The target is the abasic site processing protein of Sphingobacteriales bacterium UPWRP_1. Its site is a largely aromatic surface formed by several strands, an adjoining helix and the C-terminal tail. All structures and outcomes described here are computational predictions, and none comes from an assay.

Target sequence: MCGRYVLIASENEVKTTFRISVLEEPLVPNYNAFPTSRMPVITNVQPDVLHLFRWGLIPHWAKDLTIGAKMINARAETLFEKPAFKFPALHQRCLVPANGYFEWYHFNGVKSPFFISCASHQLFAFAGLWSKWNSSTPPQTIYSFTIITVPPVNSIAHLHNRMPLILSPDLYDSWLSATAKPDDIVPMLTTPDMDMEFYPVSNLVNHAANNSPEVIAPL

Starting design, a 68-residue, three-helix minibinder: NKKEEDEKFRKEIFEIFENFTLKDLKRLYKIYEKYLKEEKKKGDKKKERKSKIMLEVLEYLIKKKEKQ

Backbone model:
């Protein structure tokens, strides 16, 4: 499960990298984004706008928002088989900007957090899906997202058996295309040819309230 | 005291990395070499000392695995 990530890029870096013209809210550095956090995304329906959506996809048919806690990741291998993800995969895709993410290495009963990042890009995007959920009691609308996962690249396969789907920059427009069909989407749902870097960090990341540069400091 | 803190840290990182592959240990070594250069430029002596200990442990583990 890919359940923690980092977005500390400046507004100018995000605007330049993703060709954003509008930020709905000021970009606040986050060294420890956790499920239910409102995080920046770029949708296929407004590809020049940076939105803040809730992490943990709430399907439009959900009775309440609690299902979102279980929907923080979507496995690429079964994306079109899952009721929560099938429609979003075809119609409601997003980019999820990030500088890196955390995984816990398990060895001899010990859990050791590692910060993982892309060797070639300090700022990149996960492939995600989004959803709009409406409630009438009380009236509210929640926009939410999930991060697609794939099998890991070889360089990090020993750390964890899943990774977030990191898109190469040349795929951003295709992923956000309003007219994309399954034949356009499915080829992008594979482990990227990408070199990853990693190092151990302290257990500060284990506490969701910790949001400081020390969270990503090497151990 | 400082020597006791260093030895505690050294033991912790040895336990983390002793079963990493040779390829991974070499990759980590390069990362910490680069990081040490950045820490020296900033003058952060505490981080410099920790990075030096990390490099010592990684070098030891690399040599050990190269002999296997």
């Amino acid at each position: 499960m890919c359940g923690r990530y980092v977005l500390i890029a400046s507004e100018n870096e995000v605007k330049t990298t993703f060709r954003i013209s509008v930020l709905e809210e000021p970009l606040v550095p986050n060294y420890n984004a956790f499920p239910t956090s409102r995080m920046p995304v770029i949708t296929n329906v407004q590809p020049d706008v940076l939105h803040l959506f809730r992490w943990g996809l709430i399907p439009h048919w959900a009775k309440d928002l609690t299902i979102g806690a279980k929907m923080i990741n979507a496995r690429a291998e079964t994306l079109f088989e899952k009721p929560a993800f099938k429609f979003p995969a075809l119609h409601q895709r997003c980019l999820v900007p990030a500088n890196g993410y955390f995984e816990w290495y398990h060895f001899n009963g010990v859990k050791s957090p590692f910060f993982i990042s892309c060797a070639s890009h300090q700022l990149f995007a996960f492939a995600g899906l989004w959803s709009k959920w409406n409630s009438s009691t009380p009236p509210q609308t929640i926009y939410s997202f999930t991060i697609i996962t794939v099998p890991p690249v070889n360089s990090i396969a020993h750390l964890h058996n899943r990774m977030p789907l990191i898109l190469s920059p040349d795929l951003y427009d295709s992923w956000l295309s309003a007219t994309a069909k399954p034949d356009d989407i499915v080829p992008m749902l594979t482990t990227p040819d990408m070199d990853m870097e990693f190092y151990p960090v302290s257990n500060l990341v284990n506490h969701a309230a910790n949001n400081s540069p020390e969270v990503i400091a090497p151990l | 005291n400082k020597k006791e803190e260093d030895e505690k840290f050294r033991k912790e990182i040895f336990e983390i990395f002793e079963n990493f592959t040779l390829k991974d240990l070499k990759r980590l070594y390069k990362i910490y070499e680069k990081y040490l250069k950045e820490e020296k430029k900033k003058g952060d002596k505490k981080k410099e000392r920790k990075s030096k200990i990390m490099l010592e442990v990684l070098e030891y583990l690399i040599k050990k695995k190269e002999k296997q």

Initially, binder Ile16, Phe17 and Phe20 gather around target Phe114, while binder helix 2 runs from target His158 past Phe198 to the tail at Pro218 and Leu219. All mutations are in the binder, and residues numbered above 68 belong to the target. Each variant is made from the current lead, at first the starting design.

## Variant 1

This variant has tryptophan in place of Leu28 and alanine in place of Met54. Leu28, in helix 2, rests on target Phe198 and Tyr199; Met54, in helix 3, grazes Leu219. Versus the current lead, the variant is predicted to bind far more weakly. No reliable binding arrangement emerges. The indole may be too bulky, although shortening Met54 could also contribute.

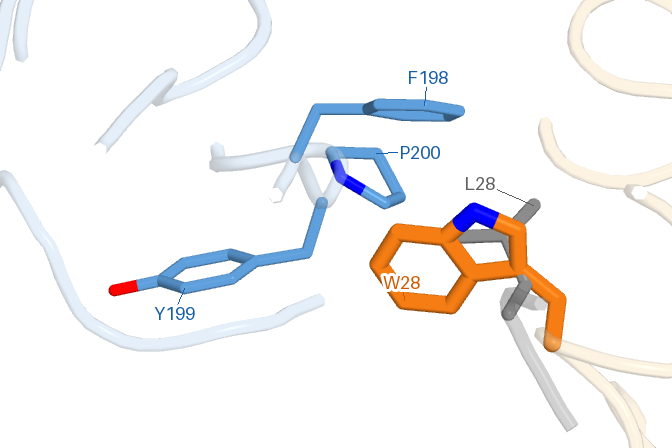
Tryptophan (orange) in place of Leu28 (gray), with target Phe198, Tyr199 and Pro200 (blue). Only one of the repeated predictions is pictured each time, with dashes for its possible hydrogen bonds; the discussion ignores those that don't recur across predictions.

## Variant 2

Helix 2 receives phenylalanine in place of Arg27, alanine in place of Leu28 and glutamine in place of Tyr35. Arg27 forms a salt bridge with target Asp195, Leu28 covers Phe198 and Tyr199, and Tyr35 meets Pro218. The computed verdict is strongly destabilizing for binding. The binder cannot be placed with confidence, plausibly because a charge pair and nonpolar packing are sacrificed together.

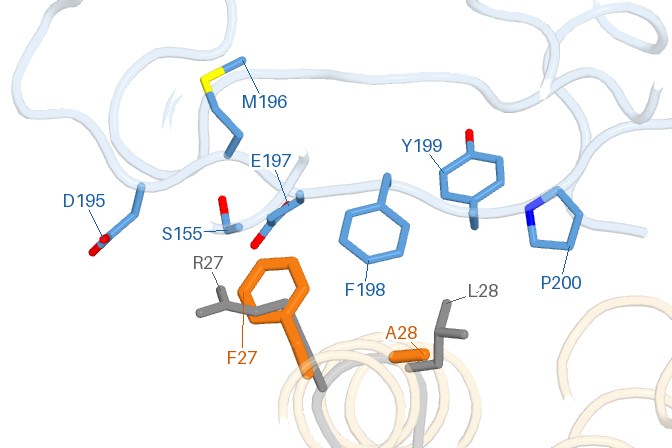
Phenylalanine in place of Arg27 and alanine in place of Leu28, near target Asp195, Phe198 and Tyr199.

## Variant 3

The mutations are methionine in place of Glu18, a helix 1 residue without a persistent target contact, and threonine in place of Ile31, which brushes target Phe198 and Tyr199 from helix 2. Under this variant, interaction with the target is predicted to be favoured, and both mutations are carried forward. Met18 lies against target Phe107, whereas Thr31 makes no lasting contact. Methionine's flexible, nonpolar side chain suits an aromatic face and may explain the gain, but neither mutation is tested alone.

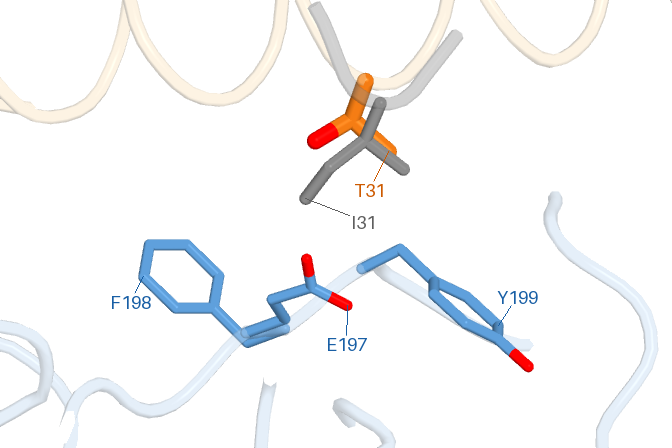
Threonine in place of Ile31, near target Glu197, Phe198 and Tyr199.

## Variant 4

This variant combines isoleucine in place of Phe17, lysine in place of Thr21 and arginine in place of Asp24. Phe17 (helix 1) contacts target Phe114 and Pro200, Thr21 (loop) skims His158, and Asp24 (helix 2) meets Phe198. Predicted binding is far weaker than for the current lead. No dependable complex results; losing the ring and adding positive charge near target His158 are both possible causes.

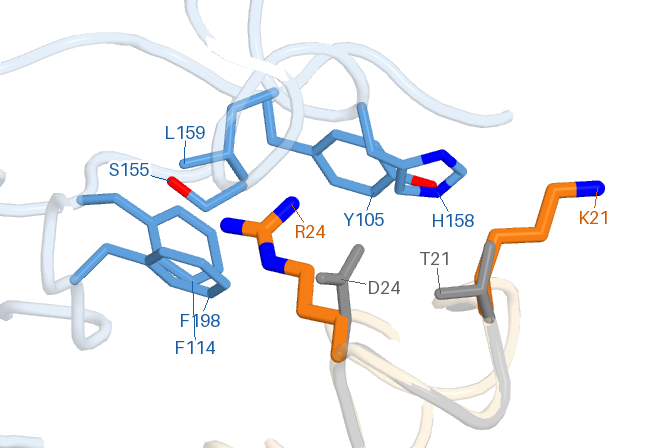
Arginine in place of Asp24 and lysine in place of Thr21, overlaid on the earlier design's pose near target His158 and Phe198.

## Variant 5

The sole mutation is tyrosine in place of Phe14, which sits in helix 1 without consistently touching the target. The change is predicted to be stabilizing for binding and joins the current lead. Tyr14 likewise has no regular partner on the target, so the contacts do not explain the improvement.

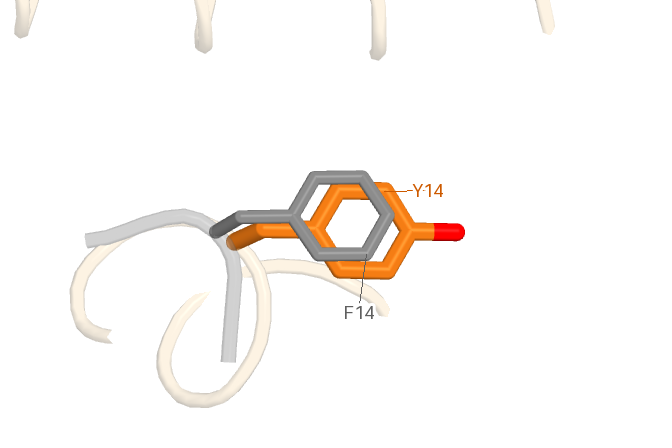
Tyrosine in place of Phe14, with no target residue close enough to draw.

## Variant 6

Here the binder has histidine in place of Phe17, tyrosine in place of Phe20 and threonine in place of Tyr35. Loop residue Phe20 nestles among target Tyr105, Phe114, His158, Leu159 and Phe198; Phe17 meets Phe114 and Pro200, and Tyr35 meets Tyr199 and Pro218. Interaction is expected to be strongly disfavoured. The binder's position becomes uncertain, perhaps because polar groups enter a mostly hydrophobic patch while position 35 loses its ring.

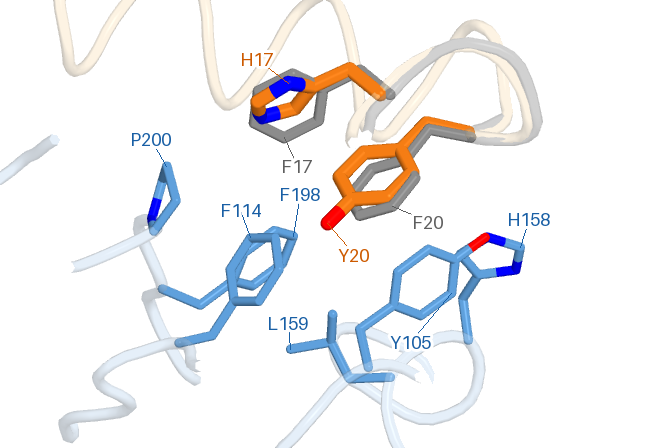
Tyrosine in place of Phe20 and histidine in place of Phe17, overlaid on the earlier design's pose near target Tyr105, Phe114 and Pro200.

## Variant 7

Helix 2 takes tryptophan in place of Tyr32 and aspartate in place of Tyr35. Tyr32 leans on target Pro200 and hydrogen-bonds to the Leu219 backbone; Tyr35 covers Tyr199 and Pro218. Against the current lead, modelled binding is much weaker. No convincing arrangement is found. Tryptophan probably cannot reproduce the hydroxyl's hydrogen bond, and aspartate is a poor partner for nonpolar rings.

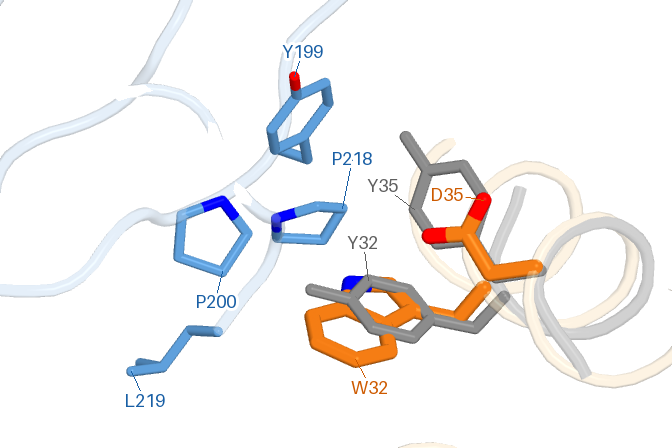
Tryptophan in place of Tyr32 and aspartate in place of Tyr35, overlaid on the earlier design's pose near target Pro200, Pro218 and Leu219.

## Variant 8

Tyrosine in place of Phe17 and methionine in place of Phe20 alter rings that share target Phe114 and reach Pro200 and Tyr105, respectively. The predicted verdict is strongly destabilizing for binding. The complex is too uncertain to assign contacts. This patch may require plain phenyl rings, although either mutation could be responsible.

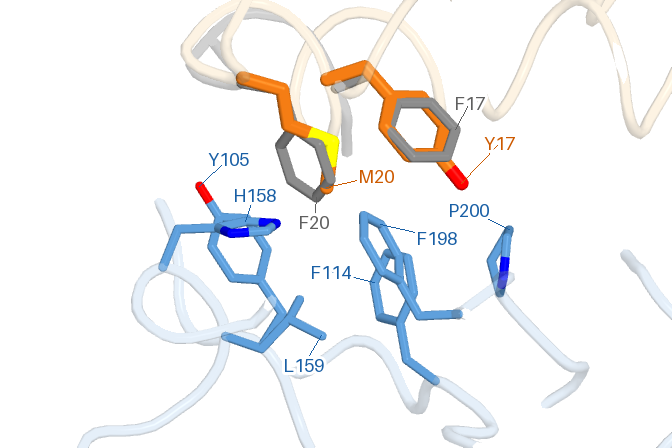
Methionine in place of Phe20 and tyrosine in place of Phe17, near target Tyr105, Phe114 and Pro200.

## Variant 9

The single mutation is asparagine in place of Arg27, which pairs with target Asp195 and hydrogen-bonds to the Met196 backbone. Under this variant, interaction is predicted to be strongly disfavoured. Asn27 holds no stable contact, and binder Met18 loses target Phe107. Asparagine is short and neutral, so this isolated change suggests that arginine's reach and charge anchor this edge of the interface.

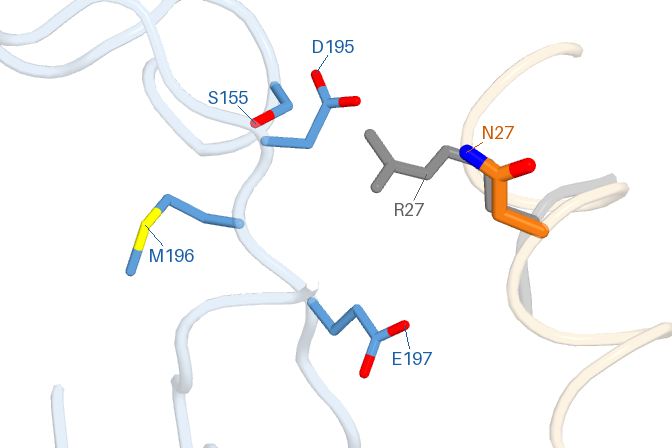
Asparagine in place of Arg27, near target Asp195 and Met196.

## Variant 10

This variant has tyrosine in place of Phe20, methionine in place of Leu28 and phenylalanine in place of Tyr32. Phe20 occupies the cluster around target Phe114, Leu28 touches Phe198, and Tyr32 engages Pro200 and the Leu219 backbone. It is predicted to bind far more weakly than the current lead. No trustworthy placement emerges. Plausibly, a hydroxyl is added where it fits poorly (position 20) and removed where it forms a hydrogen bond (position 32).

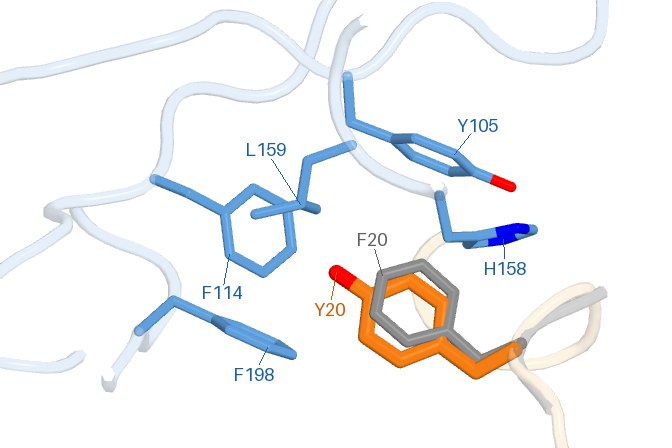
Tyrosine in place of Phe20, overlaid on the earlier design's pose near target Tyr105, Phe114 and His158.

## Variant 11

The mutations are tyrosine in place of Ile16, which contacts target Ser112 and Phe114 from helix 1, and tryptophan in place of Phe20, in the adjacent aromatic cluster. The change is computed to be highly destabilizing for binding. The binding mode is unresolved, possibly because the larger side chains overcrowd target Phe114.

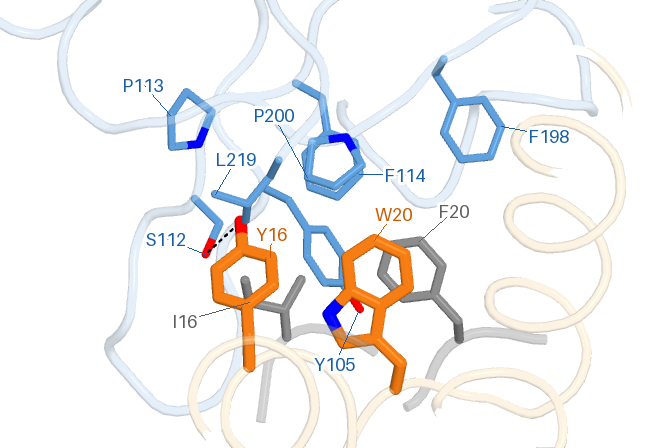
Tryptophan in place of Phe20 and tyrosine in place of Ile16, near target Tyr105, Ser112 and Phe114.

## Variant 12

Leucine in place of Phe20 alters the same cluster, and glutamine in place of Tyr35 alters the contact with target Tyr199 and Pro218. Interaction is expected to be heavily disfavoured. Leu20 keeps target His158 and Phe198 but loses Tyr105, Phe114 and Leu159; Gln35 keeps only Pro218, and Met18 leaves Phe107. Binder Arg27, Leu28 and Thr31 gain contacts with target Glu197, Tyr199 and Pro218, respectively, which apparently cannot compensate. Leucine seems too small to span the cluster.

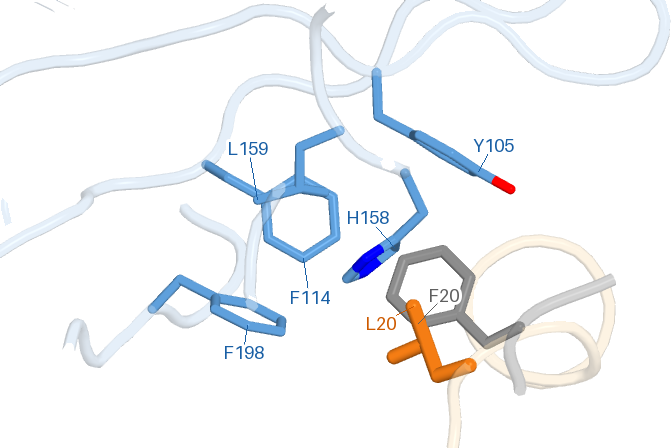
Leucine in place of Phe20, near target Tyr105, Phe114, His158 and Phe198.

## Variant 13

Asparagine in place of Asp24 and isoleucine in place of Leu28 change helix 2 residues that both rest on target Phe198. Versus the current lead, the variant is predicted to bind more tightly, and both mutations are kept. Asn24 lies against target His158 and hydrogen-bonds to it, Ile28 meets Phe198 and Tyr199, and Phe20 loses Leu159. A neutral amide may suit this aromatic neighbourhood better than a carboxylate, but isoleucine's shape could matter as well.

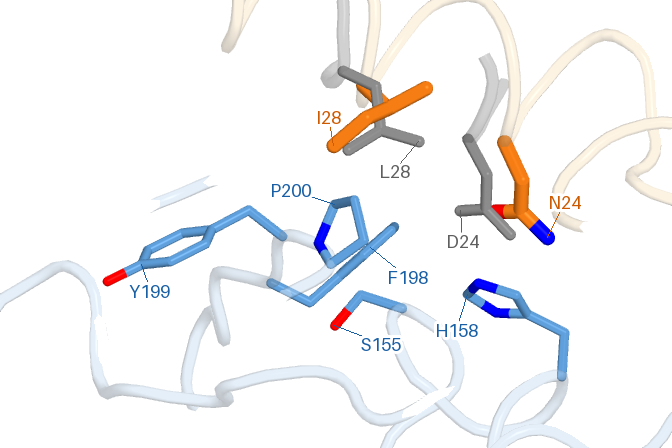
Asparagine in place of Asp24 and isoleucine in place of Leu28, near target His158, Phe198 and Tyr199.

## Variant 14

The mutation is histidine in place of Phe9, a helix 1 residue lying against target Leu219. The predicted verdict is roughly neutral for binding, and the current lead keeps Phe9. His9 preserves the contact, while binder Glu12 gains target Leu219 and Arg27 gains Phe198. This position appears to tolerate a more polar ring.

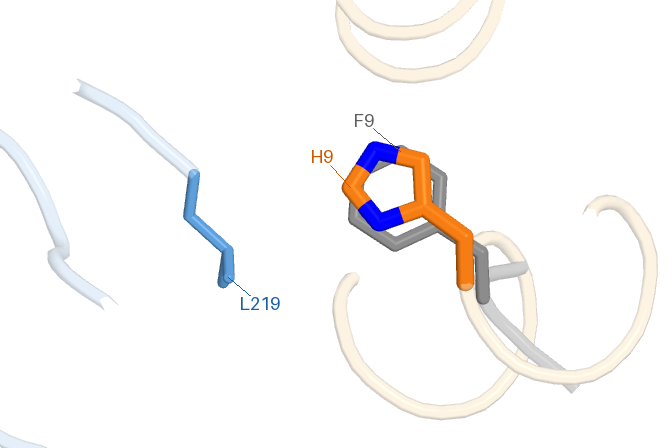
Histidine in place of Phe9, beside target Leu219.

## Variant 15

This variant carries phenylalanine in place of Tyr35, asparagine in place of Asp44 and arginine in place of Lys47. Tyr35 covers target Tyr199 and Pro218; Asp44 (loop) and Lys47 (helix 3) lack regular target contacts. Interaction is predicted to be favoured, and all three mutations are carried forward. Phe35 preserves the packing, Asn44 remains unengaged, and Arg47 hydrogen-bonds to the target Pro218 backbone. That bond may help secure the tail, although its contribution is not isolated.

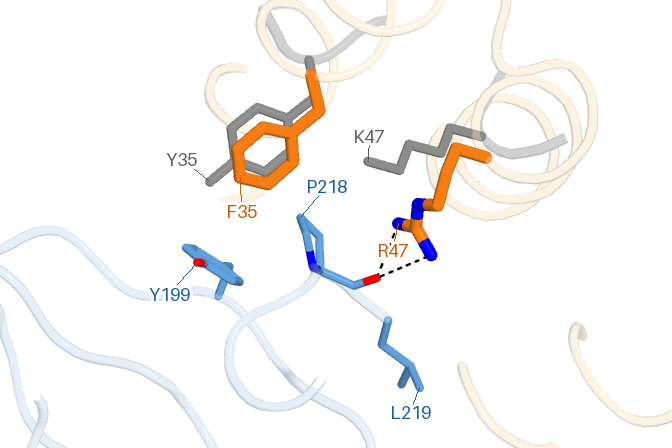
Phenylalanine in place of Tyr35 and arginine in place of Lys47, near target Tyr199, Pro218 and Leu219.

## Variant 16

The mutations are tryptophan in place of Asn19, a loop residue touching target Phe107, and leucine in place of Met54, which now rests on target Leu219. Modelled binding is weaker than for the current lead. Trp19 reaches Phe107 and Asn108, but Met18 loses Phe107 and Leu54 only grazes Leu219. The indole may displace Met18, and leucine may lack methionine's reach.

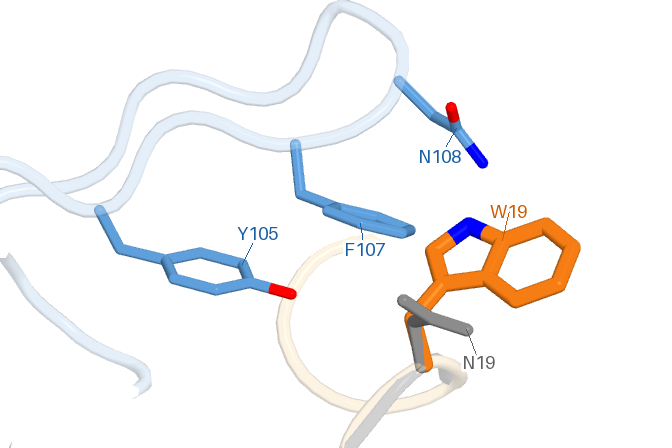
Tryptophan in place of Asn19, near target Tyr105, Phe107 and Asn108.

## Variant 17

Glutamate in place of Thr21 (loop) and histidine in place of Leu36 (helix 2) change residues with no sustained target contact. The computed effect is about neutral for binding, and neither is adopted. Both new side chains also stay off the target, which probably explains the tolerance. Added contacts of binder Arg27 with target Phe198, and of Ile28 with Tyr199 and Pro200, bring no evident benefit.

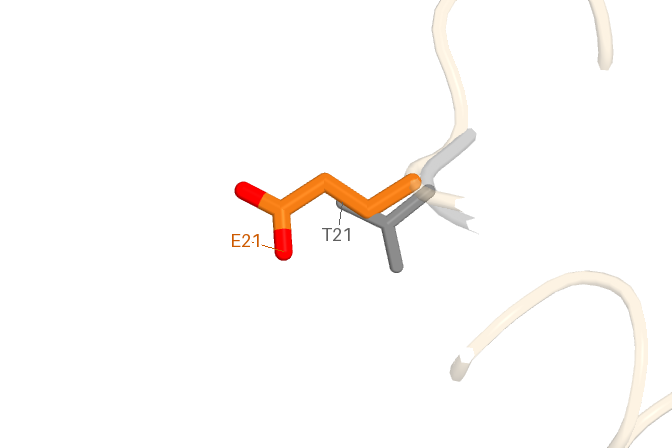
Glutamate in place of Thr21, with no target residue near enough to show.

## Variant 18

This variant has valine in place of Ile28, whose most consistent partner is target Phe198, and arginine in place of Lys50, which brushes Leu219 from helix 3. Interaction is expected to be essentially unaffected, and the current lead stands. Val28 retains Phe198, Arg50 remains marginal, and binder Glu12 gains target Leu219. A smaller branched side chain seems sufficient at position 28.

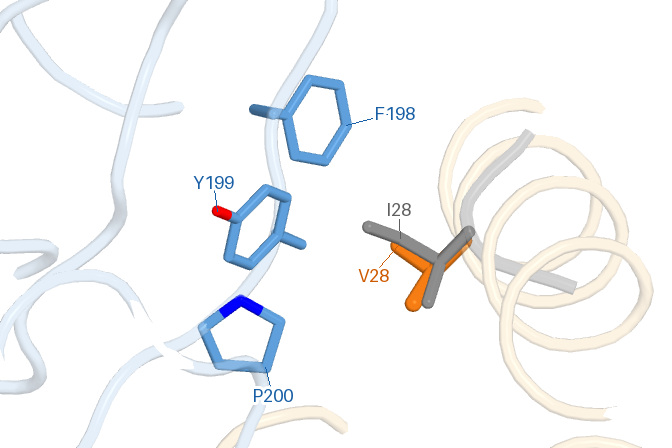
Valine in place of Ile28, near target Phe198, Tyr199 and Pro200.

## Final design and target preferences

The best design is variant 15, predicted to bind far better than the start. It accumulates Tyr14, Met18, Asn24, Ile28, Thr31, Phe35, Asn44 and Arg47.

Final sequence: NKKEEDEKFRKEIYEIFMNFTLKNLKRIYKTYEKFLKEEKKKGNKKRERKSKIMLEVLEYLIKKKEKQ

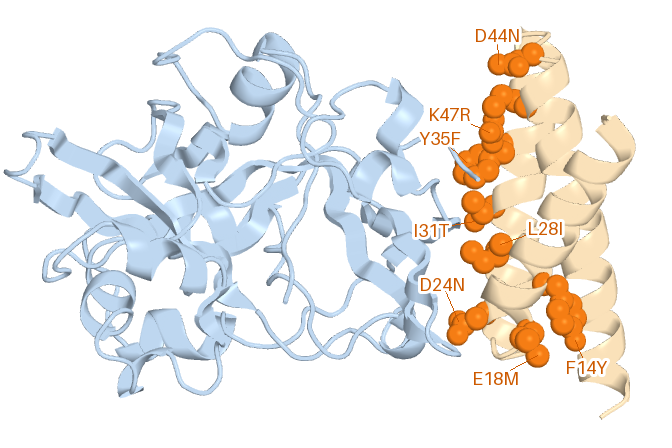
The final complex, with the target pale blue, the binder pale orange and side chains that differ from the start as orange spheres.

The predictions favour a hydrophobic centre of binder Ile16, Phe17 and Phe20 around target Phe114. Along helix 2, they favour asparagine at 24 for target His158, arginine at 27 for Asp195, a branched aliphatic residue at 28 for Phe198, tyrosine at 32 for Pro200 and the Leu219 backbone, and an aromatic ring at 35 for Tyr199 and Pro218. At the margins, the preferred design sets Met18 against target Phe107, Arg47 against the Pro218 backbone, and Met54 and a ring at position 9 against Leu219. Tyr14 is favoured for reasons the contacts leave open.

The clearest change to avoid is replacing Arg27 with a short, neutral residue. Predicted binding also falls sharply in every variant that replaces Phe17, Phe20 or Tyr32, removes the ring at 35, or puts tryptophan, alanine or methionine at 28, although these mutations always come with others and their individual costs remain uncertain.